# Designing a nanobody against a Nudix hydrolase domain

The target is a Nudix hydrolase domain-containing protein from Actinomycetes.

Target sequence: MPIPPYVAALRSHVGHDLLWLPGVTAVVRRARGPATEVLLVRRVDDGTWTPVTGIVDPGEEPAVAAAREALEEADVVIRVDRLARVGVTDEVAYPNGDRSVYLDLTFACTWVSGEGRVADDESTDVRWCTRDELEDLRPTLAAHMRARIEAALSGESAARFVTG

Starting nanobody, numbered sequentially along its chain: QVQLQESGGGLVQAGGSLRLSCVASGRLSPNDIMVWFRQAPGKERKFVAAILRSATLYAESVKGRFTISRDNAKNTVHLQMNSLKPEDTAVYYCHSLDVGGEDTYWGKGTQVTVSS

A model of the two together, with the target as the first chain:
């Protein structure tokens, strides 16, 4: 995913200083028989697995951003069902020196169509994983990403609020 | 409360082109997902193309031949179909999806028949 134009504009004024940005996570779920599968993408930069994630553009509703990112990053059409988790990230430091902290809004989402495949240059693989398969990915699926997935799979109607 | 009406279908020879239109009776938000599906006789509906804002997605079987576009001022979505093949013969349906999932609408379909 290229740097969004708004972020690039901010960087032209503040350089590598820490930015506070709104982000979304789309935990895309589909039924496979009695099991539920979750869509993961593998990042090119560090080889880790994550759900679909992205930055909310100015004026964009967060649920719309989740759907847009799923389409752009993984070639899937989704419906956004509920807000599952609200939290913030640790500081993310990028190879070019940029630093950001994200407000993360995690949505539980339902797959509508599309096979799910690498759709941009930021990912090397796309995979549908069951809960058991997610456990097998532990070394490359970070704890904070697992927390987002678990919130979306929980069956809870209320969003989880991260407090520490 | 949105009604979708497809038009532009018809009979065309292989290698030819058709342009489908889908007009909405209510206002289409640029934030609605607009999708074309098709259904060949005796088969299930299959995804063809989708557009959300400027982001587009195509089924592999139509990539490079079909182009989806939208004109929000006219509440219209188009599907430009080039290099048509007999395998493209189907009823083509326009579908709108609110991202939040509560309001989804289908058109009645338009027949496309590609003769060999």

All structures and binding outcomes here are computational predictions, and none has been measured.

Trial 1. The starting nanobody, as the first working design, receives N to H at position 31 and G to F at position 100. Next to the working design, this variant is predicted to bind the target worse. Binder N31, in CDR1, rests against the target's helical V64, while G100, in CDR3, only grazes target V80. Either new ring could crowd the interface, but the variant has no reliable placement from which to tell. Both edits are dropped.

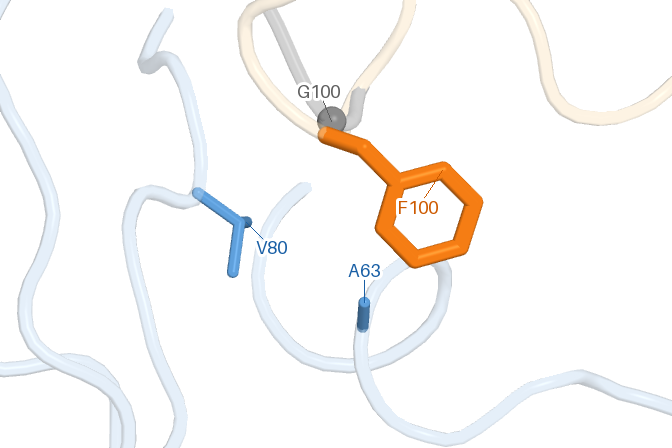
G to F at position 100 near target A63 and V80, with the old side chain gray, the new one orange and target residues blue. Throughout, dashed lines are the polar contacts of just the one model drawn; the text follows the consensus of the predictions, so the two can differ.

Trial 2. With I to P at position 33, L to Q at position 57 and G to D at position 101, predicted binding weakens. Binder I33 lies against target V77, L57 against target L71 and D75, and G101 near target R79. Proline might distort CDR1 and sacrifice a hydrophobic contact, although the model is too uncertain to single it out. None is kept.

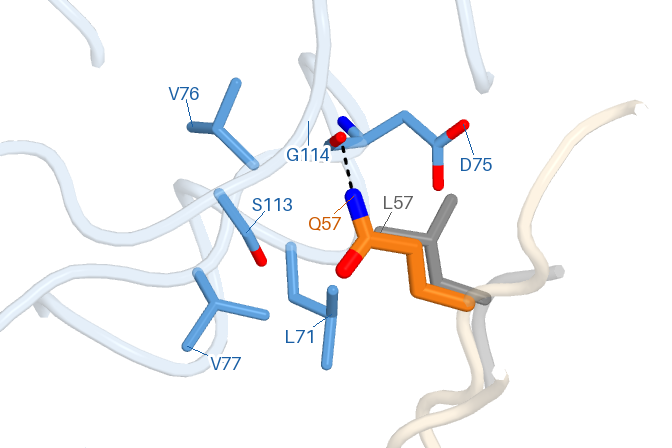
L to Q at position 57, with target L71, D75 and V77.

Trial 3. Upon changing A to F at position 55, L to N at position 57 and G to D at position 100, the complex is predicted to form less readily. Binder A55, in CDR2, sets its methyl group against target L71, where a phenyl ring may not fit. No dependable pose emerges to test that idea, and the edits are discarded.

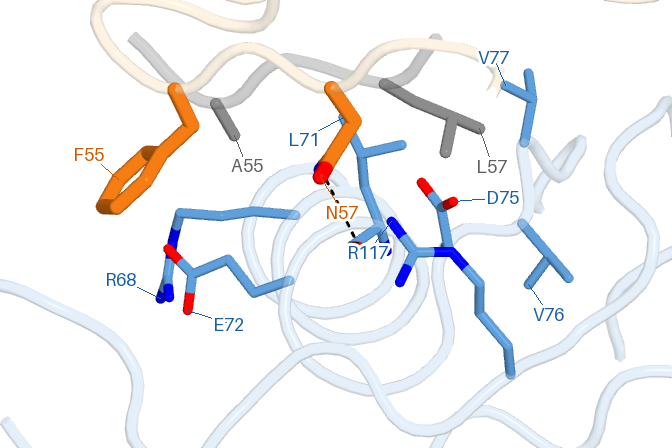
L to N at position 57 and A to F at position 55, near target L71, E72 and D75.

Trial 4. Next to the working design, a variant with L to N at position 57 and L to F at position 97 is predicted to bind about equally well. Binder N57 keeps the leucine's contacts and adds a hydrogen bond to target D75. In CDR3, L97 meets target V112, and F97 also reaches V77 and I78. These extra contacts bring no clear gain, so neither edit is retained. The tolerance of N57 suggests that trial 3 suffered from its other edits.

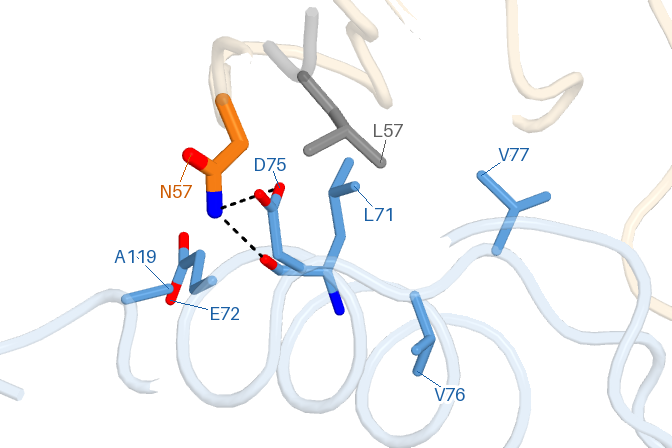
L to N at position 57, with target L71, D75 and V77.

Trial 5. With L to G at position 52, T to G at position 56 and L to Y at position 57, computed binding declines. Binder L52 covers A67, R68 and L71 on the target helix, whereas T56 has no lasting contact. The variant cannot be placed with confidence, plausibly because glycine removes that hydrophobic cover and loosens CDR2. The working design stands.

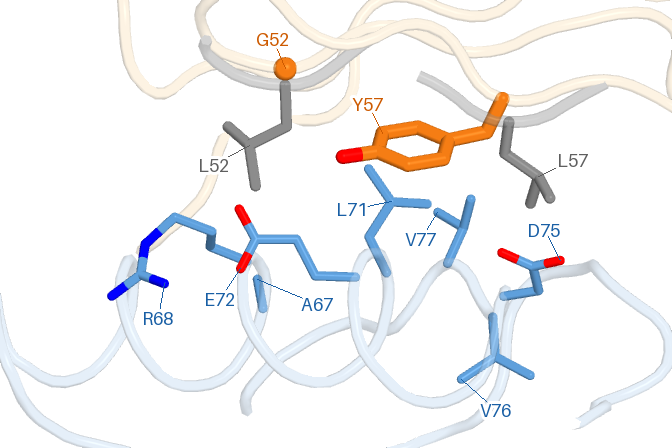
L to Y at position 57 and L to G at position 52, laid onto the earlier design's pose near target A67, R68 and L71.

Trial 6. Upon changing L to D at position 52 and V to I at position 99, the complex is expected to form less readily. Binder V99 nestles against target A63, A67 and V80, and its backbone hydrogen bonds to that of V80. Isoleucine is a conservative replacement. The likelier problem is D52, which offers a charge to nonpolar A67 and L71, though the pose is unresolved. Both are dropped.

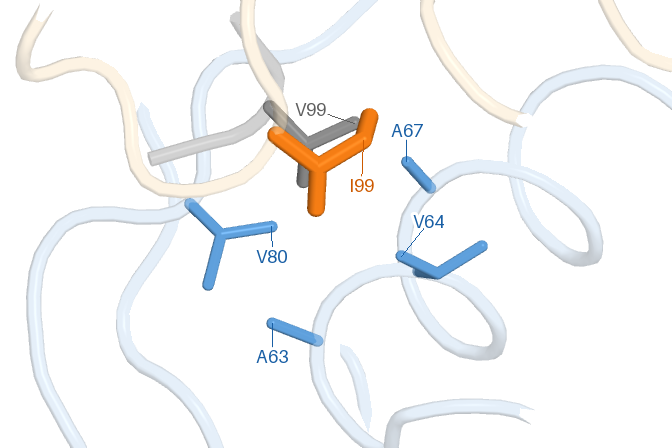
V to I at position 99, with target A63, V64, A67 and V80.

Trial 7. The edits are T to I at position 56, G to T at position 100 and T to S at position 104. Predicted binding is about equal to that of the working design. Binder positions 56 and 104 make no persistent contact before or after, and T100 only brushes target R79 and V80. Binder R53 gains a salt bridge to target E60, while V99 loses its packing against target V80, changes that may offset each other. Nothing carries forward.

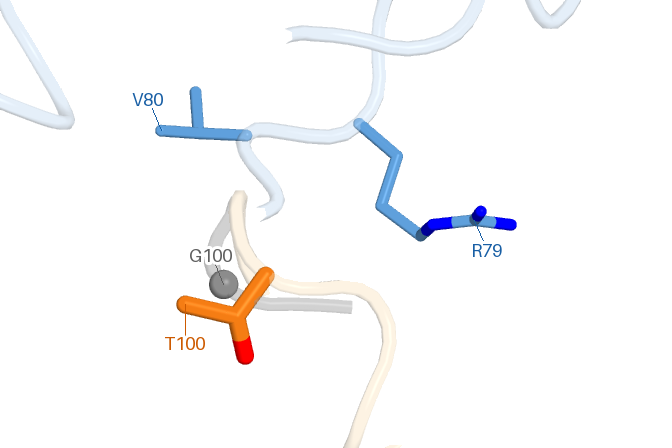
G to T at position 100, beside target R79 and V80.

Trial 8. With L to V at position 52 and G to Q at position 101, predicted binding weakens, and no trustworthy pose is found. Valine is hydrophobic but shorter than leucine, and may fail to span target A67, R68 and L71. Losing the flexible glycine near target R79 could also matter. Neither edit is kept.

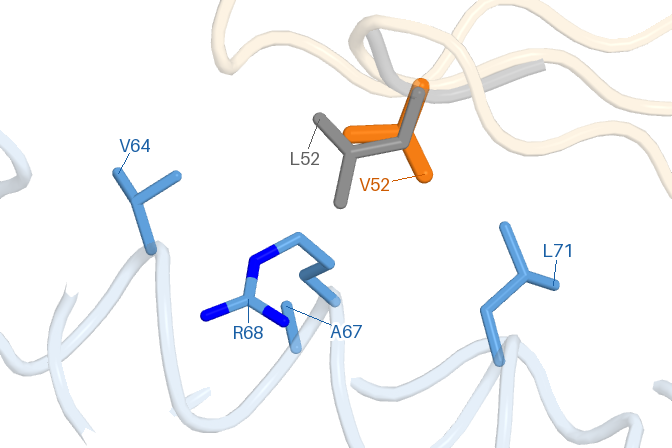
L to V at position 52, laid onto the earlier design's pose near target A67, R68 and L71.

Trial 9. Upon changing A to K at position 50 and A to F at position 55, the modelled complex forms less readily. Binder A50 sits at the edge of target V77, and A55 against target L71. Long or bulky side chains could hold CDR2 away from these nonpolar residues, but the new arrangement is uncertain. Both alanines stay.

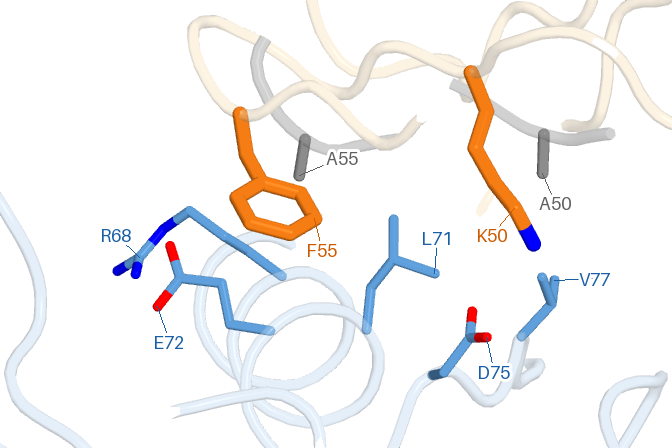
A to F at position 55 and A to K at position 50, near target L71, E72 and V77.

Trial 10. Next to the working design, the variant with A to V at position 55, L to Y at position 57 and G to H at position 101 is predicted to bind worse. All three edits add bulk, the first two beside target L71 and the last near target R79. Crowding is a reasonable guess, though without a credible pose it cannot be pinned on any one edit. All are discarded.

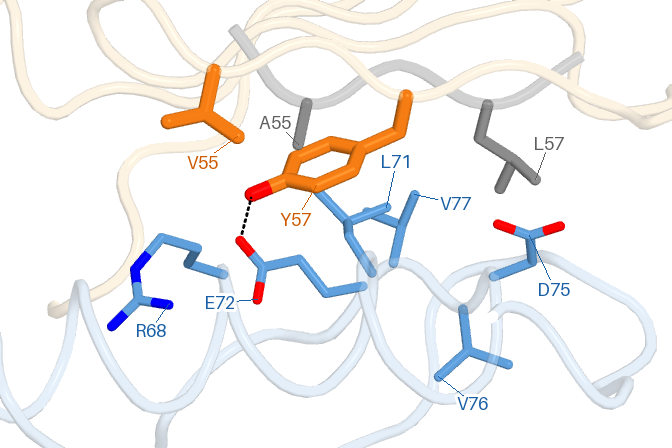
L to Y at position 57 and A to V at position 55, near target L71, E72 and D75.

Trial 11. With A to K at position 55 and L to E at position 57, computed binding falls, and the nanobody has no well-defined placement. Both original residues lean on target L71, a poor partner for charged groups. Binder E57 may also repel target D75. The working design is unchanged.

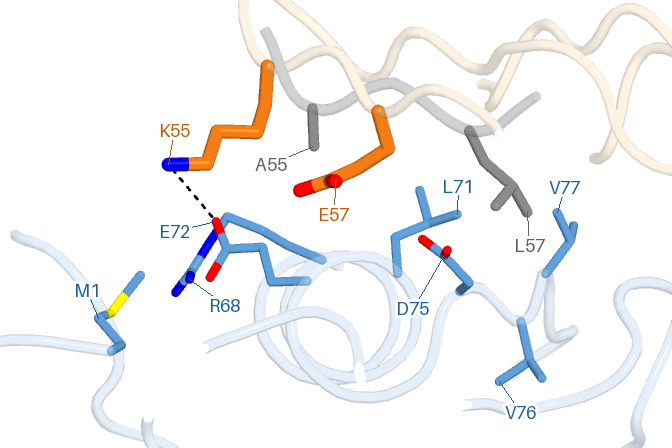
L to E at position 57 and A to K at position 55, near target L71, E72 and D75.

Trial 12. Upon changing S to R at position 54, L to M at position 97 and G to T at position 100, the complex is predicted to form more readily. Binder S54 has no stable contact, but R54 makes salt bridges to target D57 and E72 and lies along target R68, despite their like charges. Binder R53 also pairs with target E60. M97 touches target V77, I78 and V112 only lightly, T100 skims target R79 and V80, and V99 loses its packing against V80. The new bridges from R54 are a plausible source of the gain, although that edit is not tested alone. All three edits enter the working design.

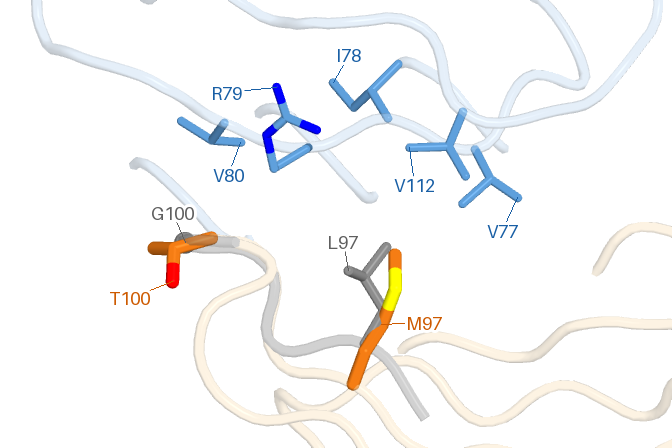
L to M at position 97 and G to T at position 100, with target V77, R79, V80 and V112.

Trial 13. The edits are N to L at position 31, T to N at position 100 and G to P at position 101. Next to the new working design, this variant is predicted to bind far worse. Leucine might seem suited to target V64, which binder N31 contacts, but the variant cannot be confidently positioned. Proline could constrain CDR3 near target R79 and V80, so the cause remains open. None is kept.

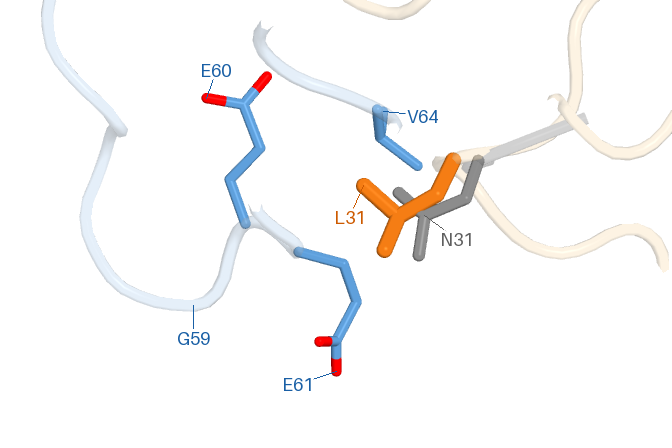
N to L at position 31, with target E60, E61 and V64.

Trial 14. With A to M at position 50 and A to Y at position 55, predicted binding weakens sharply. In the working design, binder A55 fits against target L71 and E72, and A50 just reaches target V77. As in trial 9, enlarging both leaves no convincing pose, which suggests that at least one site is short of room. The alanines remain.

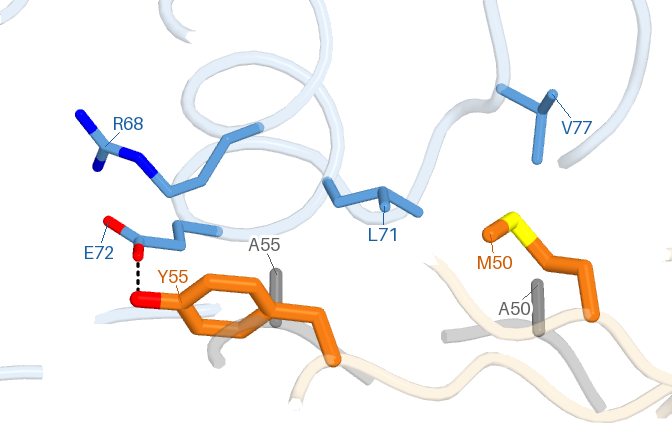
A to Y at position 55 and A to M at position 50, near target L71, E72 and V77.

Trial 15. Upon changing R to K at position 53 and L to G at position 57, the complex is predicted to form far more readily. Binder K53 keeps the salt bridge to target E60, but sheds the arginine's packing on E60 and V64 and its close approach to positively charged target R68. G57 retains only slight contact with target L71 and D75. In the binder's framework, F37 now meets target S113, and F47 meets S113 and G114. Binder L52 loses contact with target L71, and the binder's own E60 loses a salt bridge to target R117. Reduced repulsion and closer seating of the framework could both contribute. Both edits are carried forward.

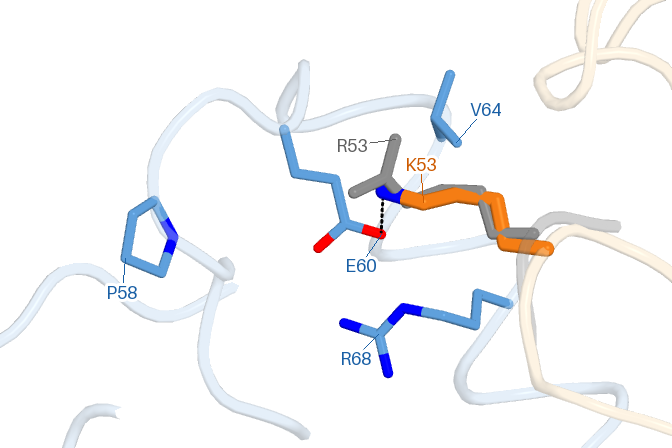
R to K at position 53, with target E60, V64 and R68.

Trial 16. Next to the working design, a variant with I to V at position 51, A to S at position 59 and V to I at position 99 is predicted to bind about equally well. Binder positions 51 and 59 remain marginal to target L71 and E115, respectively. I99 preserves the valine's contacts with target A63, V64 and A67 and its backbone bond to V80, which supports suspecting D52 in trial 6. Binder E60 trades a backbone hydrogen bond to target E115 for a salt bridge to R117. The edits are not adopted.

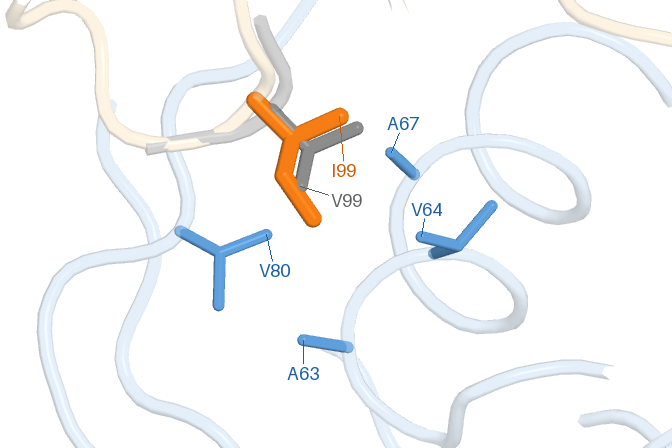
V to I at position 99, among target A63, V64, A67 and V80.

Trial 17. With Y to N at position 58 and V to F at position 99, computed binding drops steeply. The backbone hydrogen bond at binder position 58 moves from target D75 to R117. Binder K63 loses its salt bridge to D75 and sits near the like charge of R117, although binder E60 pairs with that arginine. F99 keeps the backbone bond to target V80, but its ring contacts V80 instead of A67. Either the disrupted charge pairing or a poorly fitting ring could explain the loss. Both edits are dropped.

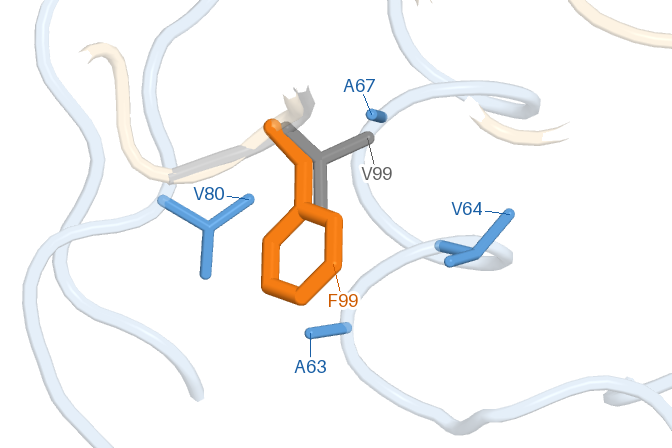
V to F at position 99, with target A63, V64, A67 and V80.

Trial 18. Upon changing I to M at position 51 and T to R at position 56, the complex is expected to form about as readily. Binder position 51 still only grazes target L71. T56 lightly touches target L71, E72 and D75, and R56 skims L71 and D75 without forming a salt bridge. Binder L52 gains contact with target V64, and binder E60 pairs with target R117, to no clear benefit. Neither edit is kept.

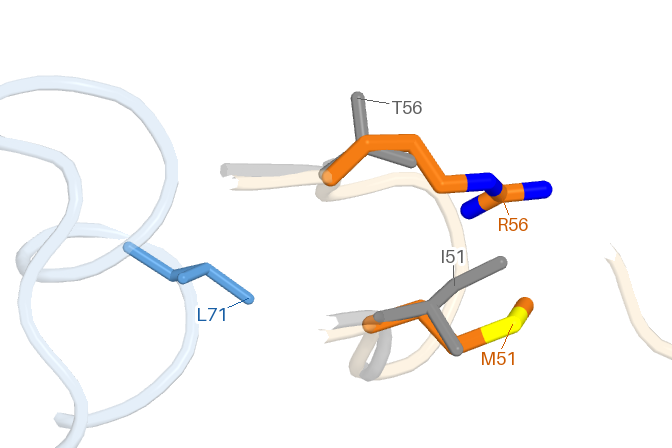
T to R at position 56 and I to M at position 51, near target L71.

The best design overall comes from trial 15, and is predicted to bind far better than the start, with a confidently modelled interface. It carries R to K at position 53, S to R at position 54, L to G at position 57, L to M at position 97 and G to T at position 100.

Final sequence: QVQLQESGGGLVQAGGSLRLSCVASGRLSPNDIMVWFRQAPGKERKFVAAILKRATGYAESVKGRFTISRDNAKNTVHLQMNSLKPEDTAVYYCHSMDVTGEDTYWGKGTQVTVSS

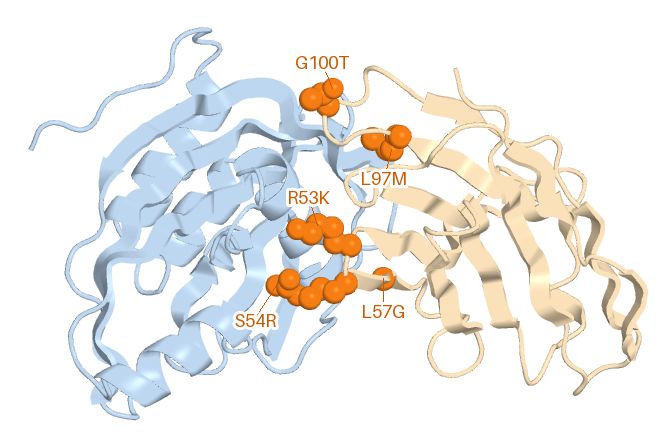
The whole final complex, with the target pale blue, the binder pale orange and side chains that differ from the start as orange spheres.

For this target, the predictions favor a close nonpolar fit bordered by charge pairs. Against the target helix, they favor leucine at binder position 52, alanine at 50 and 55, and valine or isoleucine at 99, whose backbone bonds to target V80. Binder N31 meets target V64, while I33, V35, F37, F47 and M97 cover the strand surface around target V77, V112 and S113. Binder K53 and R54 supply positive charges for target E60 and D57, and Y58 and K63 engage target D75. Glycine at 57, introduced together with K53, may let the framework settle closer.

The predictions discourage enlarging positions 50 and 55, shortening or charging 52, and combining N58 with F99. Variants that replace N31, I33 or G101 also fare worse, whereas positions 51, 56 and 59 tolerate some change. Every trial combines edits, so these preferences for individual residues remain inferences.